The site on this bacterial dodecin domain-containing protein posed a mixed chemical problem. A helix lay beside a strand, so a binder had to cover nonpolar side chains while also finding partners for exposed backbone groups and acidic residues.

Target sequence: MSDVAKVVTIIGSSPESFAKAADAAVQEASKTLRGITGADVVSMSAVVEGDRITTYRTTVNIAFGVERSG

Starting binder, a 92-residue minibinder: MEELLKKLKKNPKNKEFVEQMIFFARLLAKGEIGPEEAMNLGRKQANKLFKDIKDKLIALEAMDVMLKVYQEDGAKAVVEVLEYFSKYLKNN

Co-folded model of the target and the binder:
């Protein structure tokens, strides 16, 4: 099989938590990518309005396998 | 809180993660790092300790709880909660 992996960076968001933001990103990647072999949590950032967090953002790098046909 | 602890108990590496979080929380309580750096260190530790994204998500969930504790009750409360987690995980 392939010994090469590609990485895509996906930002998930959630009004609730960084973990749920990360889960949203992984779920979305699962809909469009095959052969996901891993993910790293790259960063966390928050959108603040006034004195409260209104959006949690978690950036993940998703590694997936690529079959080469040549 | 109780459901998170059950999740943490399923992977023995969570004991190591919690011990590292206690170290970071103590630096936070001493004023040596800020909350953003503490979260960044926790993120790096989660990536280092766990291969499976599901385990990393559980670690992030624990970090989310600690952020709320910090916001409501400060860094010393975070240390106390993490020490409770550590005791829970050691008892099986």
């Amino acid at each position: 099989m392939s010994d090469v992996a590609k990485v895509v960076t996906i930002i998930g968001s959630s009004p609730e938590s960084f973990a749920k933001a990360a889960d949203a990103a992984v779920q979305e990647a699962s809909k469009t990518l095959r052969g996901i072999t891993g993910a790293d949590v790259v960063s966390m950032s928050a959108v603040v309005e006034g004195d409260r967090i209104t959006t949690y953002r978690t950036t993940v790098n998703i590694a997936f396998g690529v079959e080469r046909s040549g | 809180m109780e459901e998170l602890l059950k999740k943490l108990k399923k992977n023995p590496k969570n004991k190591e993660f919690v011990e590292q979080m206690i170290f970071f929380a103590r630096l936070l309580a001493k004023g040596e790092i800020g909350p953003e750096e503490a979260m960044n260190l926790g993120r790096k530790q989660a990536n280092k300790l766990f291969k499976d994204i599901k385990d990393k998500l559980i670690a992030l969930e624990a970090m989310d709880v600690m952020l709320k504790v910090y916001q409501e009750d400060g860094a010393k409360a975070v240390v106390e909660v993490l020490e409770y987690f550590s005791k829970y995980l050691k008892n099986n």

The binder's third helix lay against target strand residues D40 to M44, while its fourth also reached the target helix spanning F18 to V26. All structures and outcomes here were computed, with a model's assessment of the interface standing in for experiment. Each step changed the parent sequence, meaning the best binder found up to that point.

## Step 1: Positions 43 and 53

Binder R43 hydrogen-bonded to the backbone of target V41 and V42 and lay along that strand as far as M44, while binder I53 rested on target V26 and A39. Against the target, R43->G with I53->T made for a worse predicted binder, and the parent stayed.

Both smaller residues only grazed the target, although binder N47 gained contact with target V41. Lost hydrogen bonds and thinner packing probably outweighed that gain.

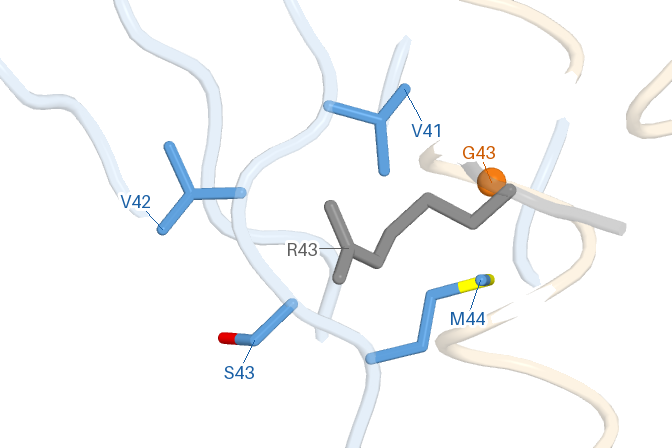
R43->G beside target V41, V42, S43 and M44, with the old side chain gray, the new one orange and target residues blue. Dashes in these pictures mark polar contacts in a single prediction; the text counts only contacts that most of the models share.

## Step 2: Positions 39 and 60

Binder M39 covered target F18 and M44, and binder L60 sat on target A19. Carrying M39->F and L60->S, the modelled complex appeared far less stable than the parent's, and both changes were dropped.

No reliable binding arrangement emerged. A rigid ring may have fitted poorly where methionine could bend, or serine may have left a nonpolar patch uncovered.

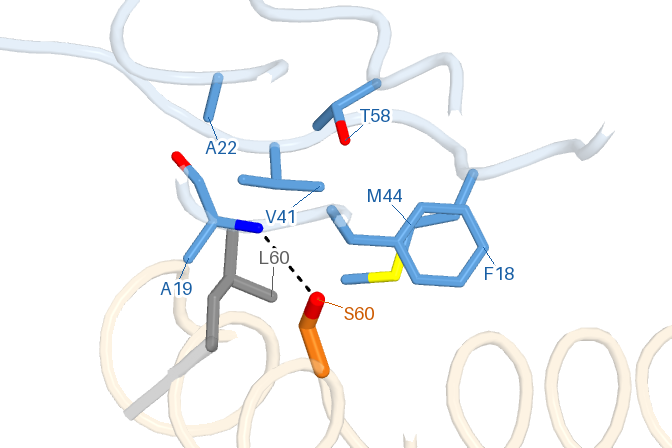
L60->S near target F18, A19, A22 and V41.

## Step 3: Positions 47, 60 and 71

Binder N47 touched target D40 and hydrogen-bonded to the V41 backbone. Binder L60 met target A19, and binder Q71 brushed target I53. It seemed that N47->W, L60->I and Q71->Y left predicted affinity far lower, so the parent remained.

The model could not place this variant confidently. Replacing a small amide with a bulky indole may have broken the backbone bond, though the other changes could have contributed.

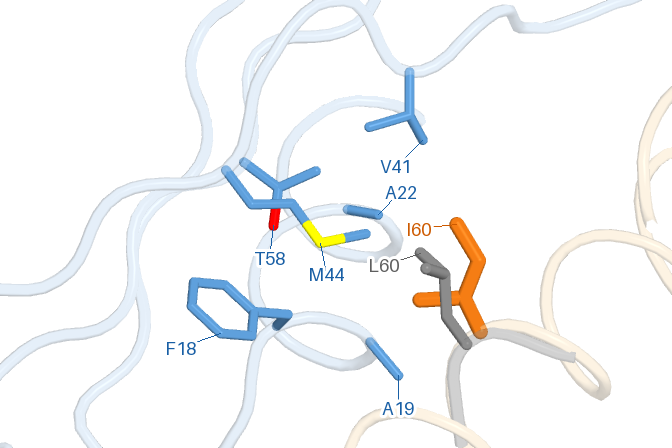
L60->I near target F18, A19, A22 and V41.

## Step 4: Positions 57 and 61

Binder L57 lay against target A22 and D23, and binder E61 only skimmed target A19. Following L57->Q and E61->Y, the binder was expected to hold the target far less tightly, and neither was kept.

Its position on the target became uncertain. A polar amide perhaps suited the alanine surface poorly, but the tyrosine's effect could not be separated.

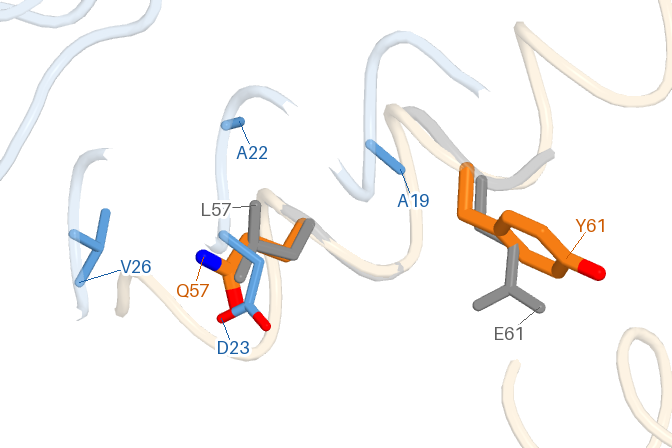
L57->Q and E61->Y laid onto the parent's pose, near target A19, A22 and D23.

## Step 5: Positions 43 and 47

Binder R43 and N47 both hydrogen-bonded to the backbone of the target strand around V41. There was reason to expect that R43->F with N47->V made binding far weaker, and the parent stood.

No dependable complex was found. Neither new side chain can form hydrogen bonds, so the strand's backbone probably lost its partners.

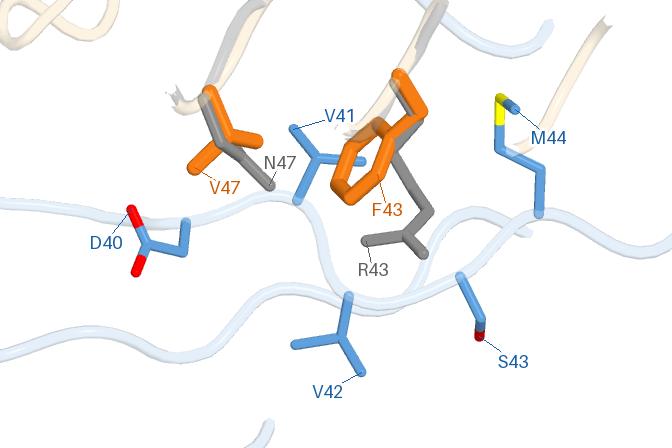
R43->F and N47->V laid onto the parent's pose, along target D40 to M44.

## Step 6: Positions 64, 67 and 71

Binder D64 nestled against target S17 and F18, hydrogen-bonding to the backbone of F18 and A19. Binder L67 touched target F18, and binder Q71 grazed target I53. Together, D64->E, L67->V and Q71->I made for a far worse predicted binder and were discarded.

The model gave no trustworthy arrangement. Aspartate is well suited to capping the free backbone NH groups at the start of a helix, and glutamate's extra carbon may have spoiled that geometry. Valine also offered less reach.

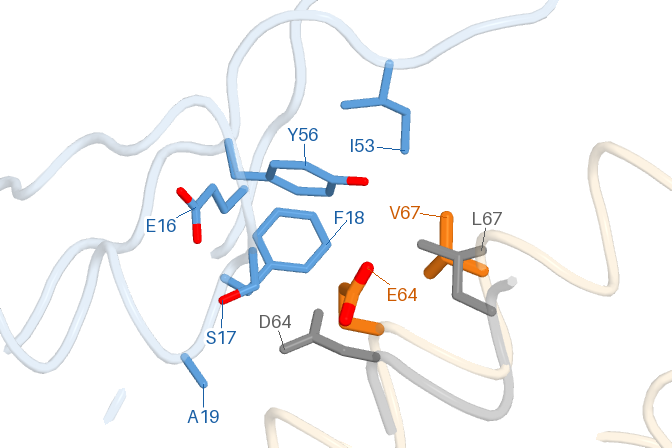
D64->E and L67->V near target S17, F18, A19 and I53.

## Step 7: Positions 47 and 57

Binder N47 bonded to the target's V41 backbone, and binder L57 covered target A22 and D23. Carrying N47->L and L57->M, the computed complex appeared far less stable, and the parent was retained.

No convincing placement resulted. Leucine resembles asparagine in size but lacks its amide, and every variant lacking N47 fared badly, although always with other changes present.

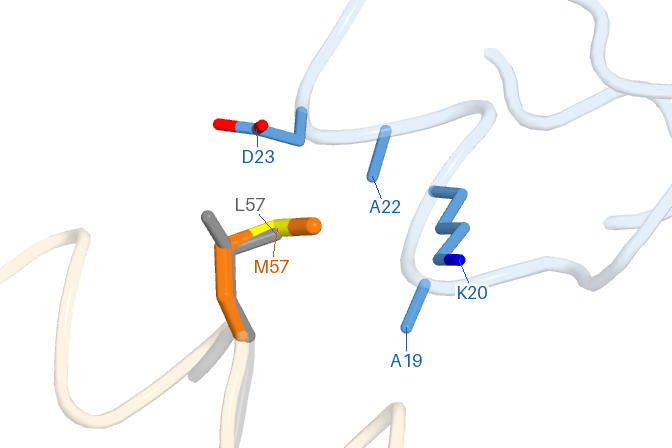
L57->M laid onto the parent's pose, near target A19, A22 and D23.

## Step 8: Positions 60 and 67

Binder L60 and L67 rested on target A19 and F18, respectively. It seemed that L60->Y with L67->P left predicted affinity far lower, and both were set aside.

The binder had no well-defined position. Tyrosine may have crowded the target, and proline, which lacks a backbone NH, may have distorted the binder's fourth helix.

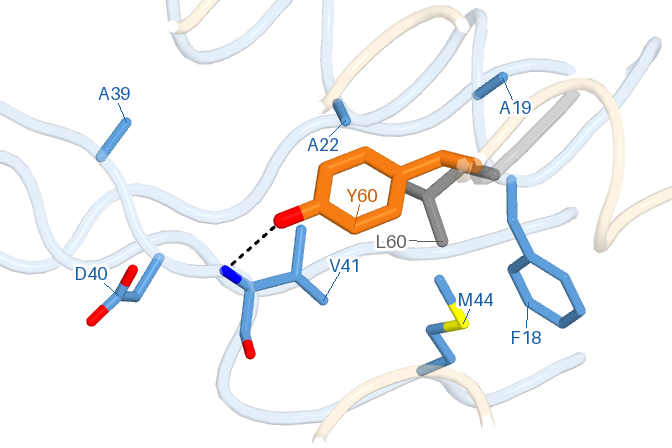
L60->Y near target F18, A19, A22 and V41.

## Step 9: Positions 63 and 67

Binder M63 touched target M44, and binder L67 touched target F18. Following M63->I and L67->F, the binder was predicted to grip the target more tightly, and it became the parent sequence.

Isoleucine kept the M44 contact, while phenylalanine reached target I53 and Y56 as well as F18. Binder E61 settled against target A19, and binder K68 gained a hydrogen bond to the target's E16 backbone. Wider coverage of the aromatic patch plausibly helped, though neither change was tested alone.

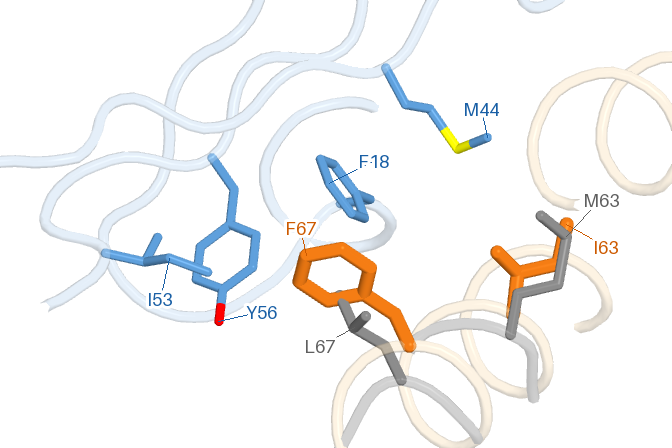
L67->F and M63->I beside target F18, M44, I53 and Y56.

## Step 10: Positions 28 and 57

Binder L28 had no lasting target contact, while binder L57 lay on target A22 and D23. There was reason to expect that L28->F with L57->I made binding neither stronger nor weaker, so the parent stayed.

F28 remained clear of the target, and isoleucine kept both contacts, suggesting that either leucine isomer could fill this spot.

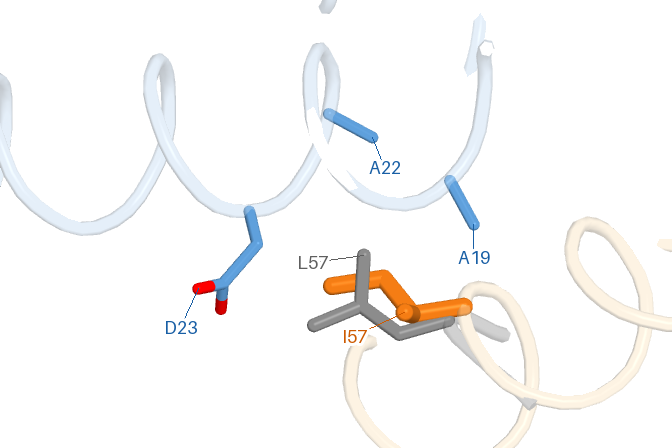
L57->I beside target A19, A22 and D23.

## Step 11: Positions 39, 57 and 60

Binder M39 met target F18 and M44, binder L57 met target A22 and D23, and binder L60 now touched target A19 and V41. The combination of M39->Y, L57->I and L60->W made for a far worse predicted binder and was not kept.

No credible complex emerged. Since I57 had just been tolerated, one or both aromatic rings were the likelier cause, perhaps through crowding.

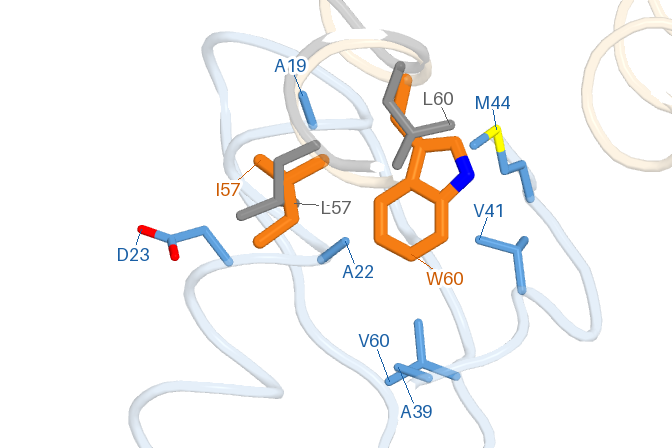
L60->W and L57->I near target A19, A22, D23 and V41.

## Step 12: Positions 53 and 67

Binder I53 rested on target V26 and A39, and binder F67 spanned target F18, I53 and Y56. Carrying I53->W and F67->L, the modelled complex appeared about as stable as the parent's, and the parent was retained.

Tryptophan added target A22, V41 and V60 to its predecessor's contacts, whereas leucine kept only F18. Binder L60 gained target F18, and binder D64 lost a hydrogen bond to target S17. Gains and losses may have cancelled.

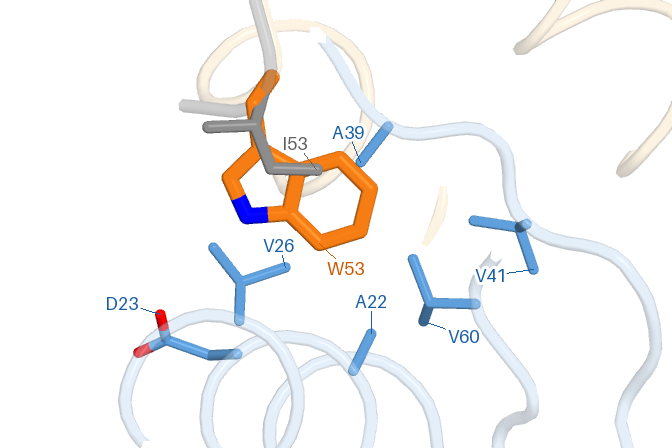
I53->W beside target A22, V26, A39, V41 and V60.

## Step 13: Positions 30, 54 and 66

Binder K30, K54 and M66 made no persistent contact with the target. It seemed that K30->S, K54->P and M66->G left predicted affinity higher, and all three entered the parent sequence.

None of the new residues held contact either, but binder I53 gained target G38 and binder K68 came to rest on target Y56. A small shift of the fourth helix was possible, though the contacts did not reveal the cause.

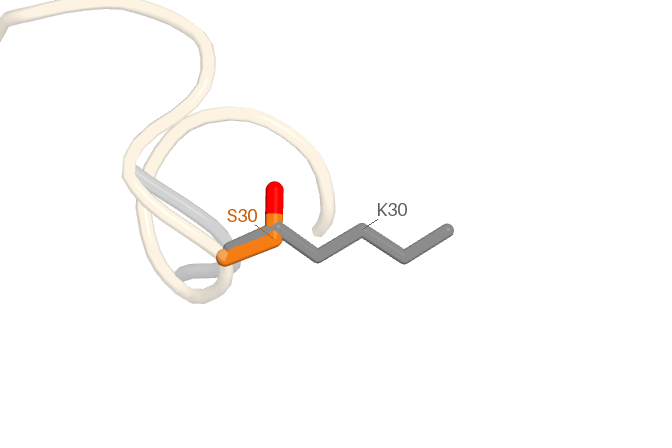
K30->S, with no target residue close enough to be drawn.

## Step 14: Positions 53, 61 and 67

Binder I53 covered target V26, G38 and A39, binder E61 touched target A19, and binder F67 spanned target F18, I53 and Y56. Following I53->T, E61->Y and F67->Y, the binder was expected to attach far less tightly, and the parent stood.

The model found no secure placement. T53 and Y61 had each appeared in a poorer variant before, and Y67 may have pushed a hydroxyl into a largely nonpolar patch, so the cause remained open.

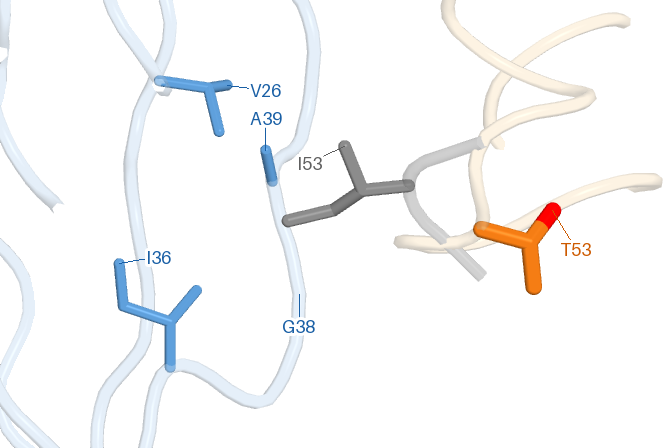
I53->T laid onto the parent's pose, near target V26, G38 and A39.

## Step 15: Positions 57 and 68

Binder L57 lay on target A22 and D23, while binder K68 bonded to the target's E16 backbone and leaned on target Y56. There was reason to expect that L57->F with K68->S made binding far weaker, and both were dropped.

Phenylalanine kept the old contacts and reached target V26, but binder I53 lost its own contact there. Serine made no lasting contact. The ring may have displaced a neighbor while the shortened side chain gave up an anchor.

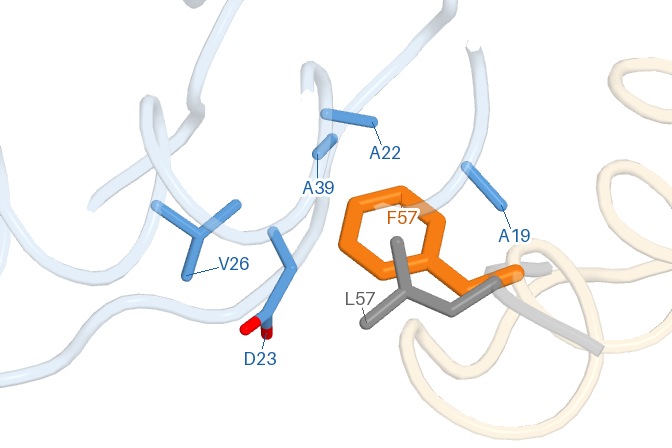
L57->F beside target A22, D23 and V26.

## Step 16: Positions 34, 57 and 86

Binder G34, in a loop, and S86, in the fifth helix, had no regular target contact, while binder L57 touched target A22 and D23. Against the target, G34->T, L57->I and S86->L made for an essentially unchanged predicted binder, and the parent stayed.

T34 and L86 remained off the interface. Isoleucine kept only D23 this time, yet again seemed an adequate substitute.

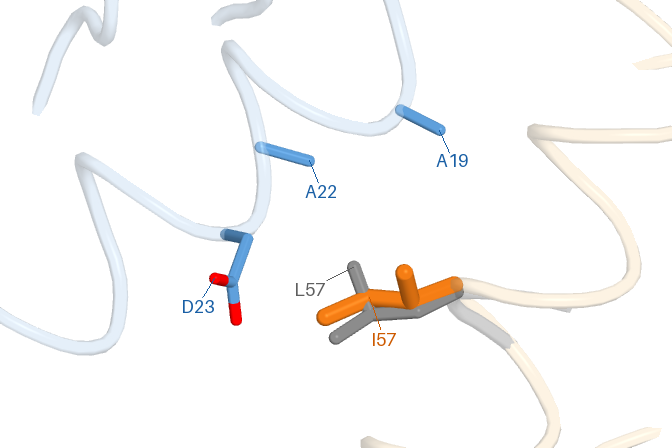
L57->I beside target A19, A22 and D23.

## What the site favored

The best design came from step 13 and carried K30->S, K54->P, M63->I, M66->G and L67->F. It was predicted to bind better than the starting binder, with a confidently modelled interface.

Final sequence: MEELLKKLKKNPKNKEFVEQMIFFARLLASGEIGPEEAMNLGRKQANKLFKDIPDKLIALEAIDVGFKVYQEDGAKAVVEVLEYFSKYLKNN

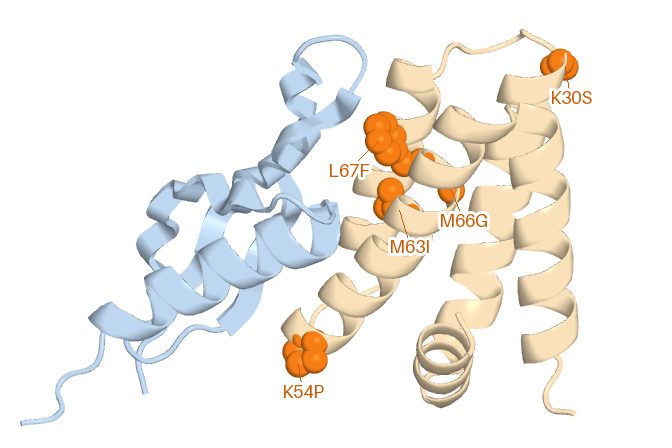
The final complex, with the target pale blue, the binder pale orange and side chains that differ from the start as orange spheres.

The predictions favored polar partners for the target's exposed backbone. Binder R43, N47 and K56 bonded along the strand, with K56 also forming a salt bridge to target D40. Binder D64 capped the target helix, and binder K68 reached target E16.

Between these anchors, they favored nonpolar side chains of fitting size. In the binder, that meant methionine at 39, leucine or isoleucine at 57, leucine at 60, and isoleucine at 63 paired with phenylalanine at 67, the ring covering target F18, I53 and Y56. Binder position 53 suited isoleucine and appeared to have room for tryptophan.

Because changes always came in groups, the warnings were provisional. The predictions argued against removing the binder's hydrogen-bonding side chains at 43, 47 or 68, lengthening D64, placing aromatic rings at 39, 57, 60 or 61, putting polar residues at 53, 57 or 60, and using valine, proline or tyrosine at 67.